The target was an HPt domain-containing protein from Pseudomonas.

Target sequence: MVTRVFSNQVPVLKLAPSPPPPLVEAPACCAGAIAWPTRARLIDIFGSDEMVNRALASLMDEAREDNALLDLAQARADASLVVERLHRLVGSLAFVGGVDLERRAEQLIARVQARGVVANMPQLQVFQRNLRVYIAYLSRL

Starting antibody Fv, numbered sequentially along each chain: VH: QVQLQQPGAELVMPGASVKLSCKASGYTFTKFDMHWVKQRPGEGLEWIGEIDTENGFTNDNQKFKGKATLTVDKSSSTAYMQLSSLTSEDSAVYYCAREIFSPRDGIVIDYWGQGTSVTVSS VL: DIQMTQSPSSLSASLGGKVTITCKASQDINKNLAWYQHKPGKGPRLLIHYASRLAPGIPSRFSGSGSGRDYSFSISNLEPVDIATYYCLQLRNPLTFGAGTKLELK

Folding the sequences together gives this model.
């Protein structure tokens, strides 16, 4: 029931905006085109090397906890807990420029609220894997 | 401007397969899921399934298990539905439709193709 | 599966009048419901989403309300362009439509 067919294609296309505040647009066009932040860019955003260290440490701790709770919530098919943890990740990812992960988290919130956890488990697991990869990247900055 | 282009008609033989296309333009194809819906003559609308255009995962109506297979080609921004082992019960109009989302308003199917009329010859 | 009971199956109403169509879900759908207009030879058109929110470009004479299992859709100041079949769609899994309401003018 969850999934029967998988596609190997990796999508990058983006949509036109709706009435909410203008989207923060990543560079369009290319597969994998949204660049992960450099330390220099994060210093520009947060103001100092020390502030970047604090922000990354806090983000990584929170993201690891939320990811573990996402595992638990999926095991229990607990839609409220999935949505709660994804909301926290949206806030954290917005601060460090994780635009693709932020967008995907917002989409998964809406999908889980409408269609529940089981129908979305493959997408949730891909999101969690991508989050772990992003956290690993941030940890080396 | 959003467009979902579907061929107008397909005439097919019983027992054969047909692959229906839905070409998207005017938006980023992989950001939004695609749905497929069936309407038999004189009948209402019936949901077949949806495909996550970014990674190809499907969520299929159990009623269409073994009948419909959903795929995408991201390079051409095209969604496909293959119908197998066609019978007269498969004669219908088939729509593709885009799902959108927002943090405030959740999820909704907002734009539909014009439909492909499939006729399984008698 | 969630069944959507849509009433009435057909309506005949006067120009300038008002009609109301209902959909009752077999389970709580928590406002995960949309209303569509469907004319022959065209794809369905979104009118209302999240039970009560007007889609972009849809005139305010269209409205929706409801919660839980019980939902209503109304058209006021009926115009000839409103001749169509109307469907509700619930968005929980699996998605299911109401049977439709054919609207005709007297």
């Amino acid at each position: 029931m969850v999934t029967r067919v998988f596609s190997n294609q990796v999508p990058v296309l983006k949509l036109a905006p709706s009435p909410p505040p203008p989207l923060v647009e990543a560079p369009a066009c290319c597969a994998g085109a949204i660049a992960w932040p450099t330390r220099a860019r994060l210093i520009d955003i947060f103001g100092s090397d020390e502030m970047v260290n604090r922000a990354l440490a806090s983000l990584m701790d929170e993201a690891r906890e939320d990811n573990a709770l996402l595992d638990l919530a999926q095991a229990r098919a607990d839609a409220s807990l999935v949505v709660e943890r994804l909301h926290r990740l949206v806030g954290s990812l917005a601060f460090v420029g994780g635009v693709d992960l932020e967008r995907r988290a917002e989409q998964l919130i809406a999908r889980v609220q409408a269609r529940g956890v089981v129908a979305n488990m493959p997408q949730l697991q891909v999101f969690q894997r991508n989050l772990r990869v992003y956290i690993a990247y941030l940890s080396r900055l | 401007q959003v467009q979902l282009q579907q061929p107008g008609a397909e005439l097919v033989m019983p027992g054969a397969s047909v692959k229906l296309s839905c070409k998207a333009s005017g938006y980023t194809f992989t950001k939004f899921d695609m749905h497929w819906v069936k309407q038999r003559p004189g009948e209402g609308l019936e949901w077949i399934g949806e495909i996550d255009t970014e990674n190809g995962f499907t969520n299929d109506n159990q009623k269409f298990k073994g009948k419909a297979t959903l795929t995408v080609d991201k390079s051409s921004s095209t969604a496909y539905m293959q119908l197998s082992s066609l019978t007269s019960e498969d004669s219908a109009v088939y729509y593709c439709a885009r799902e959108i989302f927002s943090p405030r308003d959740g999820i909704v199917i907002d734009y539909w193709g014009q439909g492909t009329s499939v006729t399984v010859s008698s | 599966d969630i069944q959507m009971t849509q009433s009435p199956s057909s309506l005949s109403a006067s120009l300038g009048g008002k009609v109301t169509i209902t959909c009752k879900a077999s389970q709580d759908i928590n406002k995960n419901l949309a209303w569509y207009q469907h004319k022959p030879g065209k794809g369905p058109r979104l009118l209302i989403h999240y039970a009560s929110r007007l889609a972009p470009g849809i005139p305010s004479r269209f409205s929706g309300s409801g919660s839980g299992r019980d939902y209503s859709f109304s058209i006021s100041n009926l115009e000839p362009v409103d001749i169509a079949t109307y469907y509700c769609l619930q968005l929980r899994n699996p998605l299911t439509f109401g049977a439709g309401t054919k609207l005709e003018l007297k």

Every structure and outcome here came from computation, and none from measurement.

## Step 1: VH F101L and VL R92G

We began with two substitutions together. VH Phe101 lay against target Glu106 and Gln107, while VL Arg92 only grazed target Ala114 and Arg115.

The pair was predicted to stabilize the complex and became the template, the design on which further substitutions were made. The binder shifted, VH Leu101 kept only the Glu106 contact, and VH Pro103 left that residue. Removing a positive charge near Arg115 may have helped, but neither substitution was tested alone.

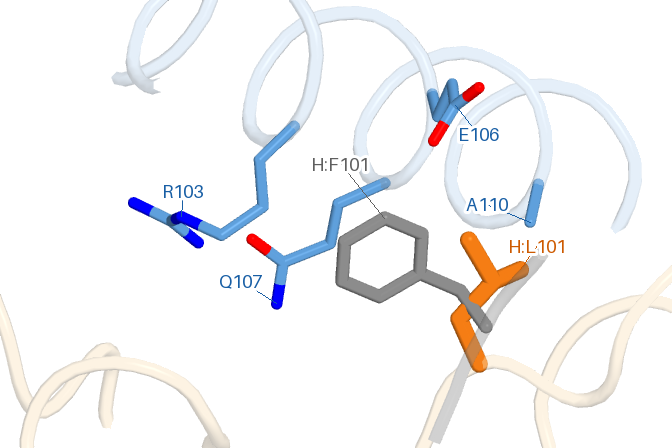
VH F101L, old side chain gray and new orange, with target Arg103, Glu106, Gln107 and Ala110 in blue. Only one of the repeated predictions is pictured each time, with dashes for its possible hydrogen bonds; some don't hold up in repeat predictions, and the text doesn't count them.

## Step 2: VH F57M

In CDR-H2, methionine replaced VH Phe57, whose ring rested on target Pro122, Gln123 and Val126.

This was predicted to destabilize the complex severely, and no reliable pose emerged. Methionine is also hydrophobic, but perhaps it was too flexible to sit firmly on this patch.

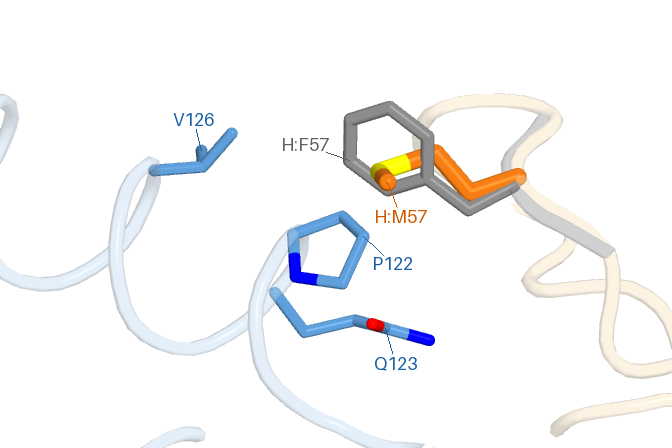
VH F57M, overlaid on the earlier pose, with target Pro122, Gln123 and Val126.

## Step 3: VL L91N

VL Leu91, which hydrogen-bonded to target Arg115 through its backbone, became asparagine.

The prediction was a more stable complex, so this became the template. The backbone bond persisted, and VL Asn32 settled against target Ala114. A polar side chain plausibly suited the arginine's surroundings better than leucine did.

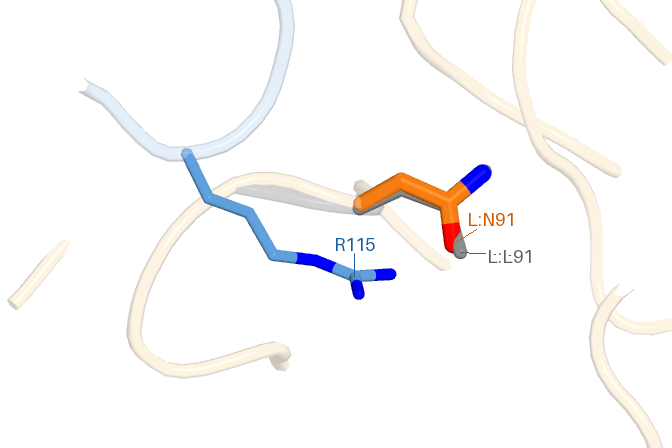
VL L91N beside target Arg115, with the old binder overlaid on the new pose.

## Step 4: VH K31D and N55E

Next came two acids. VH Lys31 had leaned on target Arg103 despite their like charges, and VH Asn55 had brushed target Arg104 and Val126.

Together, the substitutions were predicted to destabilize the complex. In a shifted pose, Asp31 met target Met1 instead of pairing with Arg103, and Glu55 made only glancing contacts. VL gained contacts with target Ala114 and Ala119, but VH Leu101 lost target Glu106. The added charge may have favored a poorer orientation, though neither substitution could be singled out.

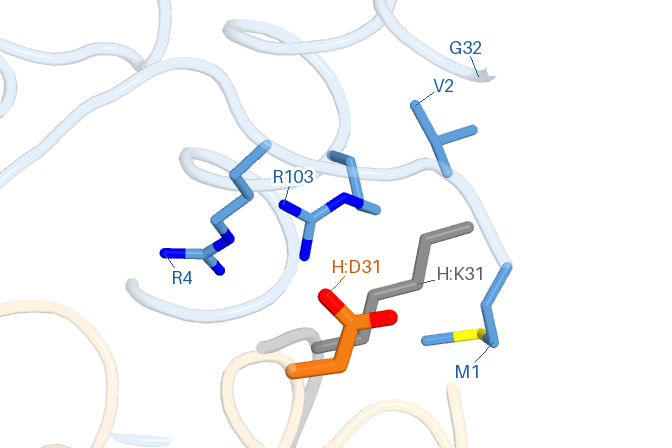
VH K31D with target Met1, Val2, Arg4, Gly32 and Arg103.

## Step 5: VH D33E

VH Asp33 formed a salt bridge with target Arg111. What did one extra methylene do?

Predicted stability was essentially unchanged, and the template kept aspartate. Glu33 preserved the bridge and also rested against Arg111, suggesting that either acid could reach its partner here.

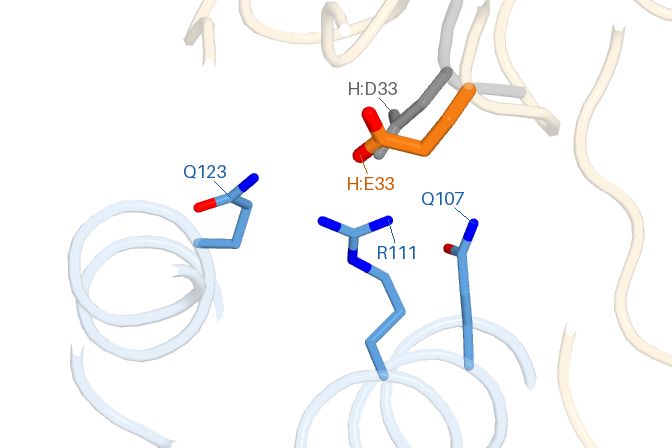
VH D33E with target Gln107, Arg111 and Gln123.

## Step 6: VH N55G

Glycine removed the side chain of VH Asn55, which only skimmed target Arg104 and Val126.

The modelled complex became less stable. Gly55 had no consistent contact with the target, but losing such faint contacts hardly explained the result. Glycine may have loosened CDR-H2, which carried several salt bridges.

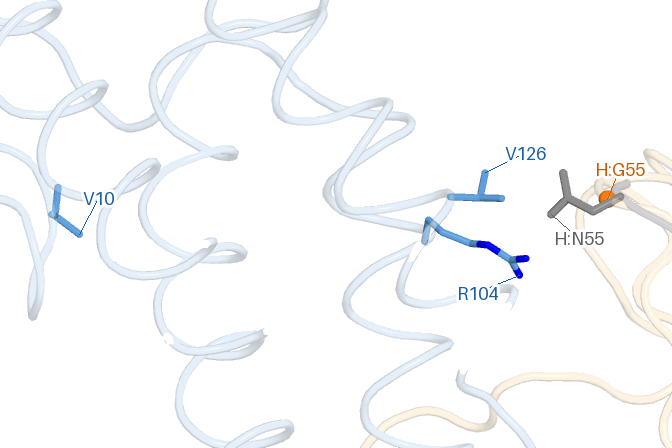
VH N55G with target Val10, Arg104 and Val126.

## Step 7: VH E50Q

VH Glu50 bridged to both Arg111 and Arg115 of the target. Glutamine offered a similar shape without the charge.

The substitution was predicted to destabilize the complex. Gln50 held only a hydrogen bond to Arg115, and as the binder moved, Arg111 lost its bridge to VH Glu99 and gained one to VH Asp52. New hydrogen bonds to target Gln107 and Ala114 apparently could not replace an acid that engaged two arginines.

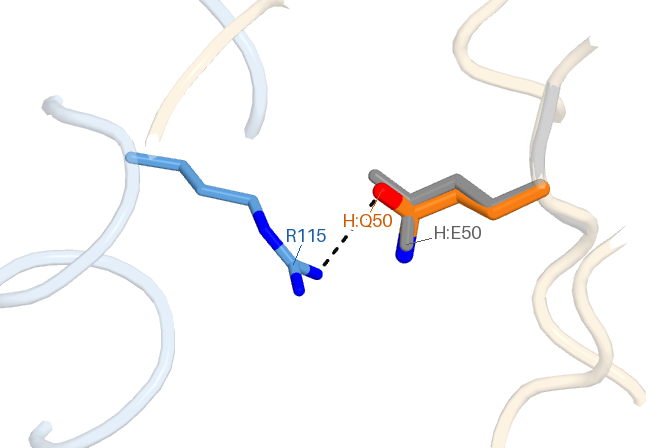
VH E50Q beside target Arg115, with the old binder overlaid on the new pose.

## Step 8: VL L95F

In CDR-L3, VL Leu95 sat against target Arg115 and was exchanged for phenylalanine.

A large destabilization was predicted, with no trustworthy placement of the binder. Aromatic rings can stack on arginine, but this one may have crowded a residue already surrounded by both antibody chains.

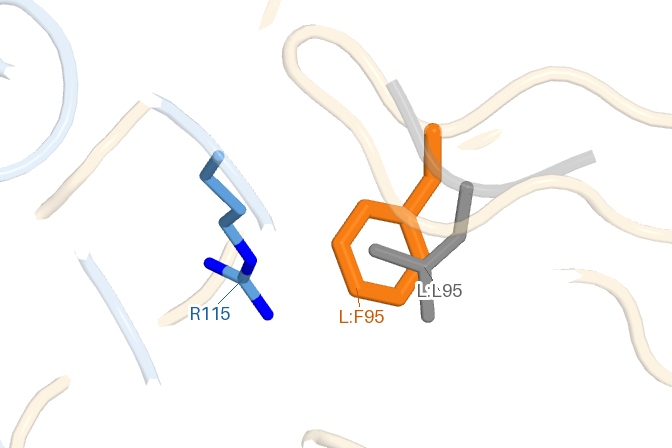
VL L95F with target Arg115.

## Step 9: VH I107D

VH Ile107 covered Ala110, Arg111 and Ala114 along a target helix. Aspartate put a negative charge in its place.

The complex was predicted to be far less stable, and its geometry was uncertain. Despite the nearby arginine, two alanine methyl groups made this a largely nonpolar surface, where burying a carboxylate was probably costly.

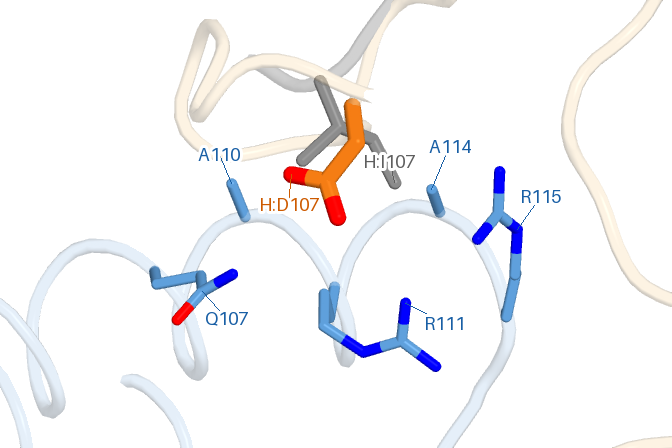
VH I107D, overlaid on the earlier pose, with target Ala110, Arg111 and Ala114.

## Step 10: VH D52P and I107T

Here VH Ile107, on that same helix, became threonine, while VH Asp52, salt-bridged to target Arg104, became proline.

The combination was predicted to destabilize the complex greatly, leaving no dependable contacts to inspect. Proline removed a charge and constrained the backbone, and threonine reduced the hydrophobic surface. Either or both could have been responsible.

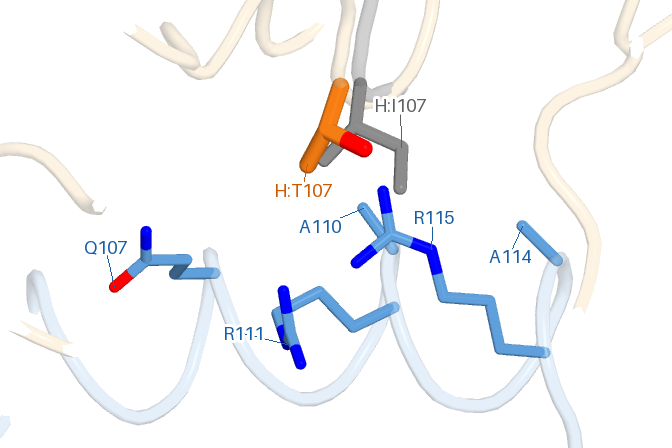
VH I107T with target Gln107, Ala110, Arg111, Ala114 and Arg115.

## Step 11: VH D52N

This time VH Asp52, the partner of target Arg104, changed alone to its neutral amide.

Predicted stability fell sharply. Asn52 lost the bridge and merely brushed target Gln123. The repositioned binder gained contacts with target Ala114, Arg115 and Ala119, but VH Phe57 slipped off Gln123 and VH Leu101 off target Glu106. Since the shape hardly changed, the charge probably anchored this loop.

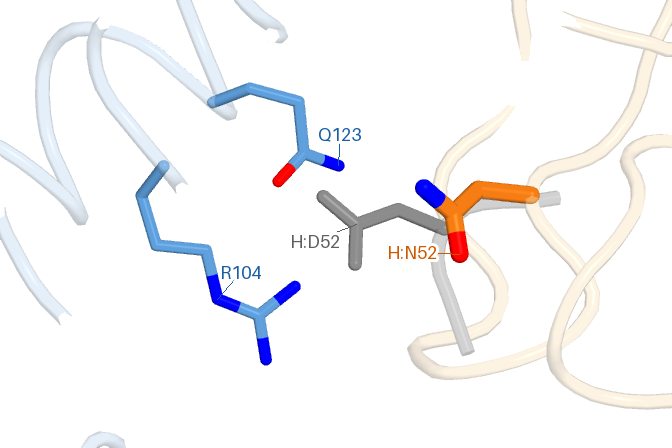
VH D52N with target Arg104 and Gln123.

## Step 12: VH E99F

In CDR-H3, phenylalanine replaced VH Glu99, the other acid paired with both target Arg111 and Arg115.

This was predicted to be strongly destabilizing, and no convincing bound arrangement appeared. A bulky neutral ring presumably could not stand in for two salt bridges.

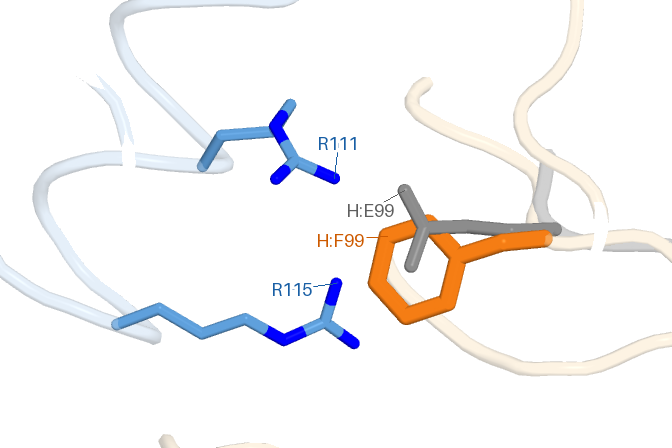
VH E99F, overlaid on the earlier pose, with target Arg111 and Arg115.

## Step 13: VH E50D

We returned to VH Glu50 and its bridges to target Arg111 and Arg115, now keeping the charge on a shorter side chain.

Aspartate was predicted to destabilize the complex. It retained Arg115 but lost Arg111. Taken with the glutamine result, this suggested that the position needed both charge and reach.

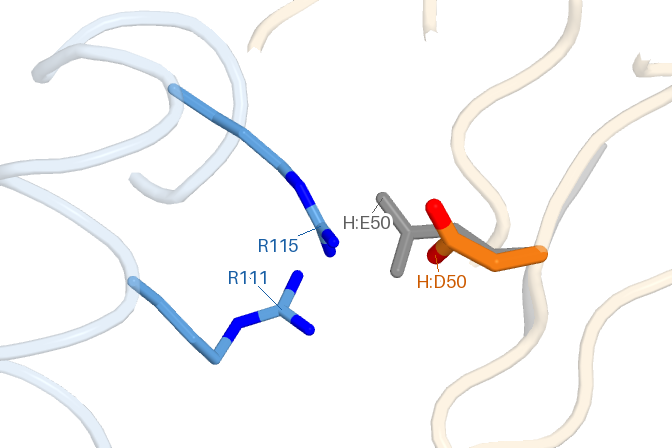
VH E50D with target Arg111 and Arg115.

## Step 14: VL N91Y and L95W

Two aromatics entered beside target Arg115, replacing VL Asn91, whose backbone hydrogen-bonded to it, and VL Leu95, which lay against it.

The computed complex was heavily destabilized, with no credible pose. Crowding seemed likely, as with phenylalanine at VL 95, although the tyrosine's own effect remained unknown.

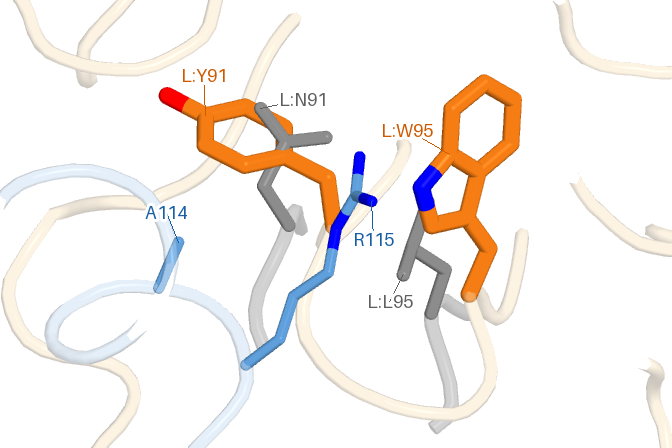
VL N91Y and L95W with target Ala114 and Arg115.

## Step 15: VH E99D

VH Glu99, bridging target Arg111 and Arg115, was shortened to aspartate.

The prediction was a much less stable complex. Asp99 made no lasting target contact, and in the altered pose VH Glu50 also lost its bridge to Arg111, while other contacts came and went. Charge alone appeared insufficient without the length to deliver it.

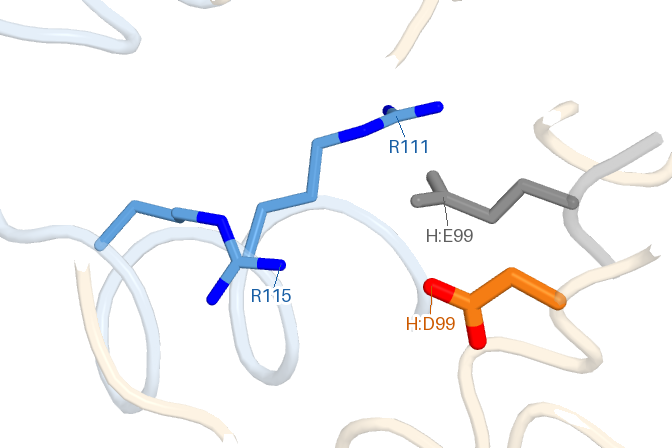
VH E99D with target Arg111 and Arg115.

## Step 16: VH F57I

VH Phe57, on target Pro122, Gln123 and Val126, now became isoleucine.

This was predicted to stabilize the complex and was carried into the template. Ile57 kept Pro122 and Gln123 but gave up Val126. Elsewhere, VL Asn32 hydrogen-bonded to the backbone of target Ala114, VL Asn93 reached target Ala119, and the charge of VH Lys31 no longer sat close to target Arg103. A compact, branched side chain, less flexible than methionine, may have let the binder seat better.

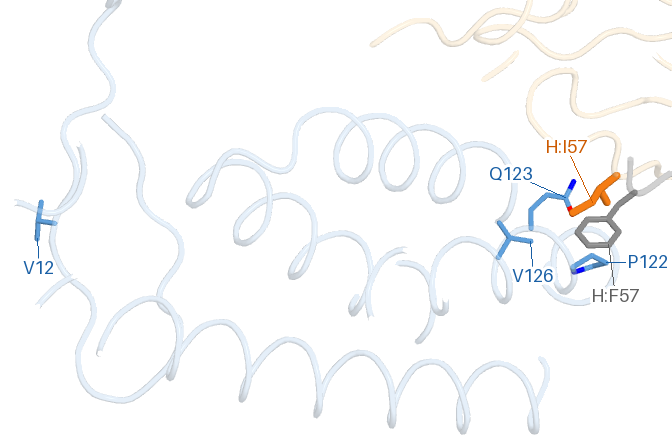
VH F57I with target Val12, Pro122, Gln123 and Val126.

## Step 17: VH K31F

VH Lys31, still resting on target Arg103, was replaced by phenylalanine.

The substitution was predicted neither to stabilize nor to destabilize the complex appreciably, so lysine stayed. Phe31 lay against the same arginine, suggesting that this contact did not depend on lysine's charge.

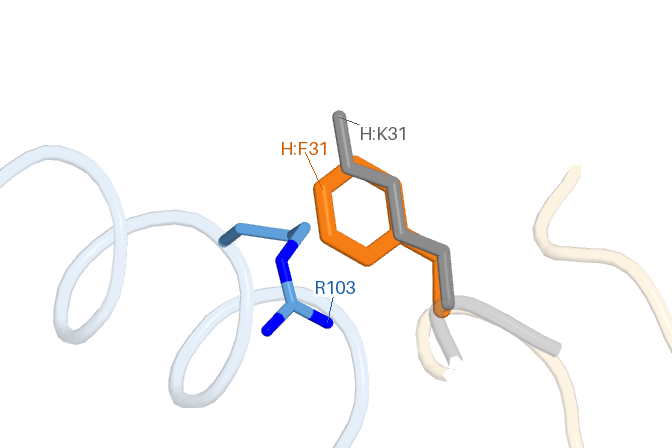
VH K31F with target Arg103.

## What the predictions favored

The best design carried VH F57I and F101L with VL L91N and R92G, and its complex was predicted to be far more stable than the starting one.

Its sequence: VH: QVQLQQPGAELVMPGASVKLSCKASGYTFTKFDMHWVKQRPGEGLEWIGEIDTENGITNDNQKFKGKATLTVDKSSSTAYMQLSSLTSEDSAVYYCAREILSPRDGIVIDYWGQGTSVTVSS VL: DIQMTQSPSSLSASLGGKVTITCKASQDINKNLAWYQHKPGKGPRLLIHYASRLAPGIPSRFSGSGSGRDYSFSISNLEPVDIATYYCLQNGNPLTFGAGTKLELK

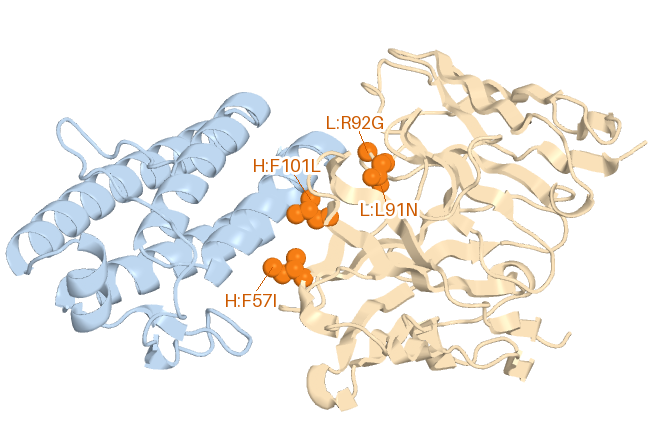
The whole final complex, with the target pale blue, the binder pale orange and the substituted side chains as orange spheres.

So what did this target want? Above all, the predictions favored acids placed to meet its helical arginines. Glutamates at VH 50 and 99 each engaged target Arg111 and Arg115, VH Asp52 paired with target Arg104, and VH 33 accepted either acid. VH Glu54 bridged target Arg103 and Arg104 but was never varied.

Around those charges, the models favored moderately sized aliphatic side chains: VH Ile57 on target Pro122 and Gln123, VH Ile107 on target Arg111 and Ala114, and VL Leu95 on target Arg115. Polar VL Asn91 also suited Arg115, hydrogen-bonding through both backbone and side chain in the final model. VH Leu101 and VL Gly92 were supported only as a pair, while VH 31 tolerated lysine or phenylalanine.

The predictions argued against removing the charge at VH 50, 52 or 99, shortening either of those glutamates, and placing aspartate at VH 107, methionine at VH 57, glycine at VH 55 or an aromatic ring at VL 95.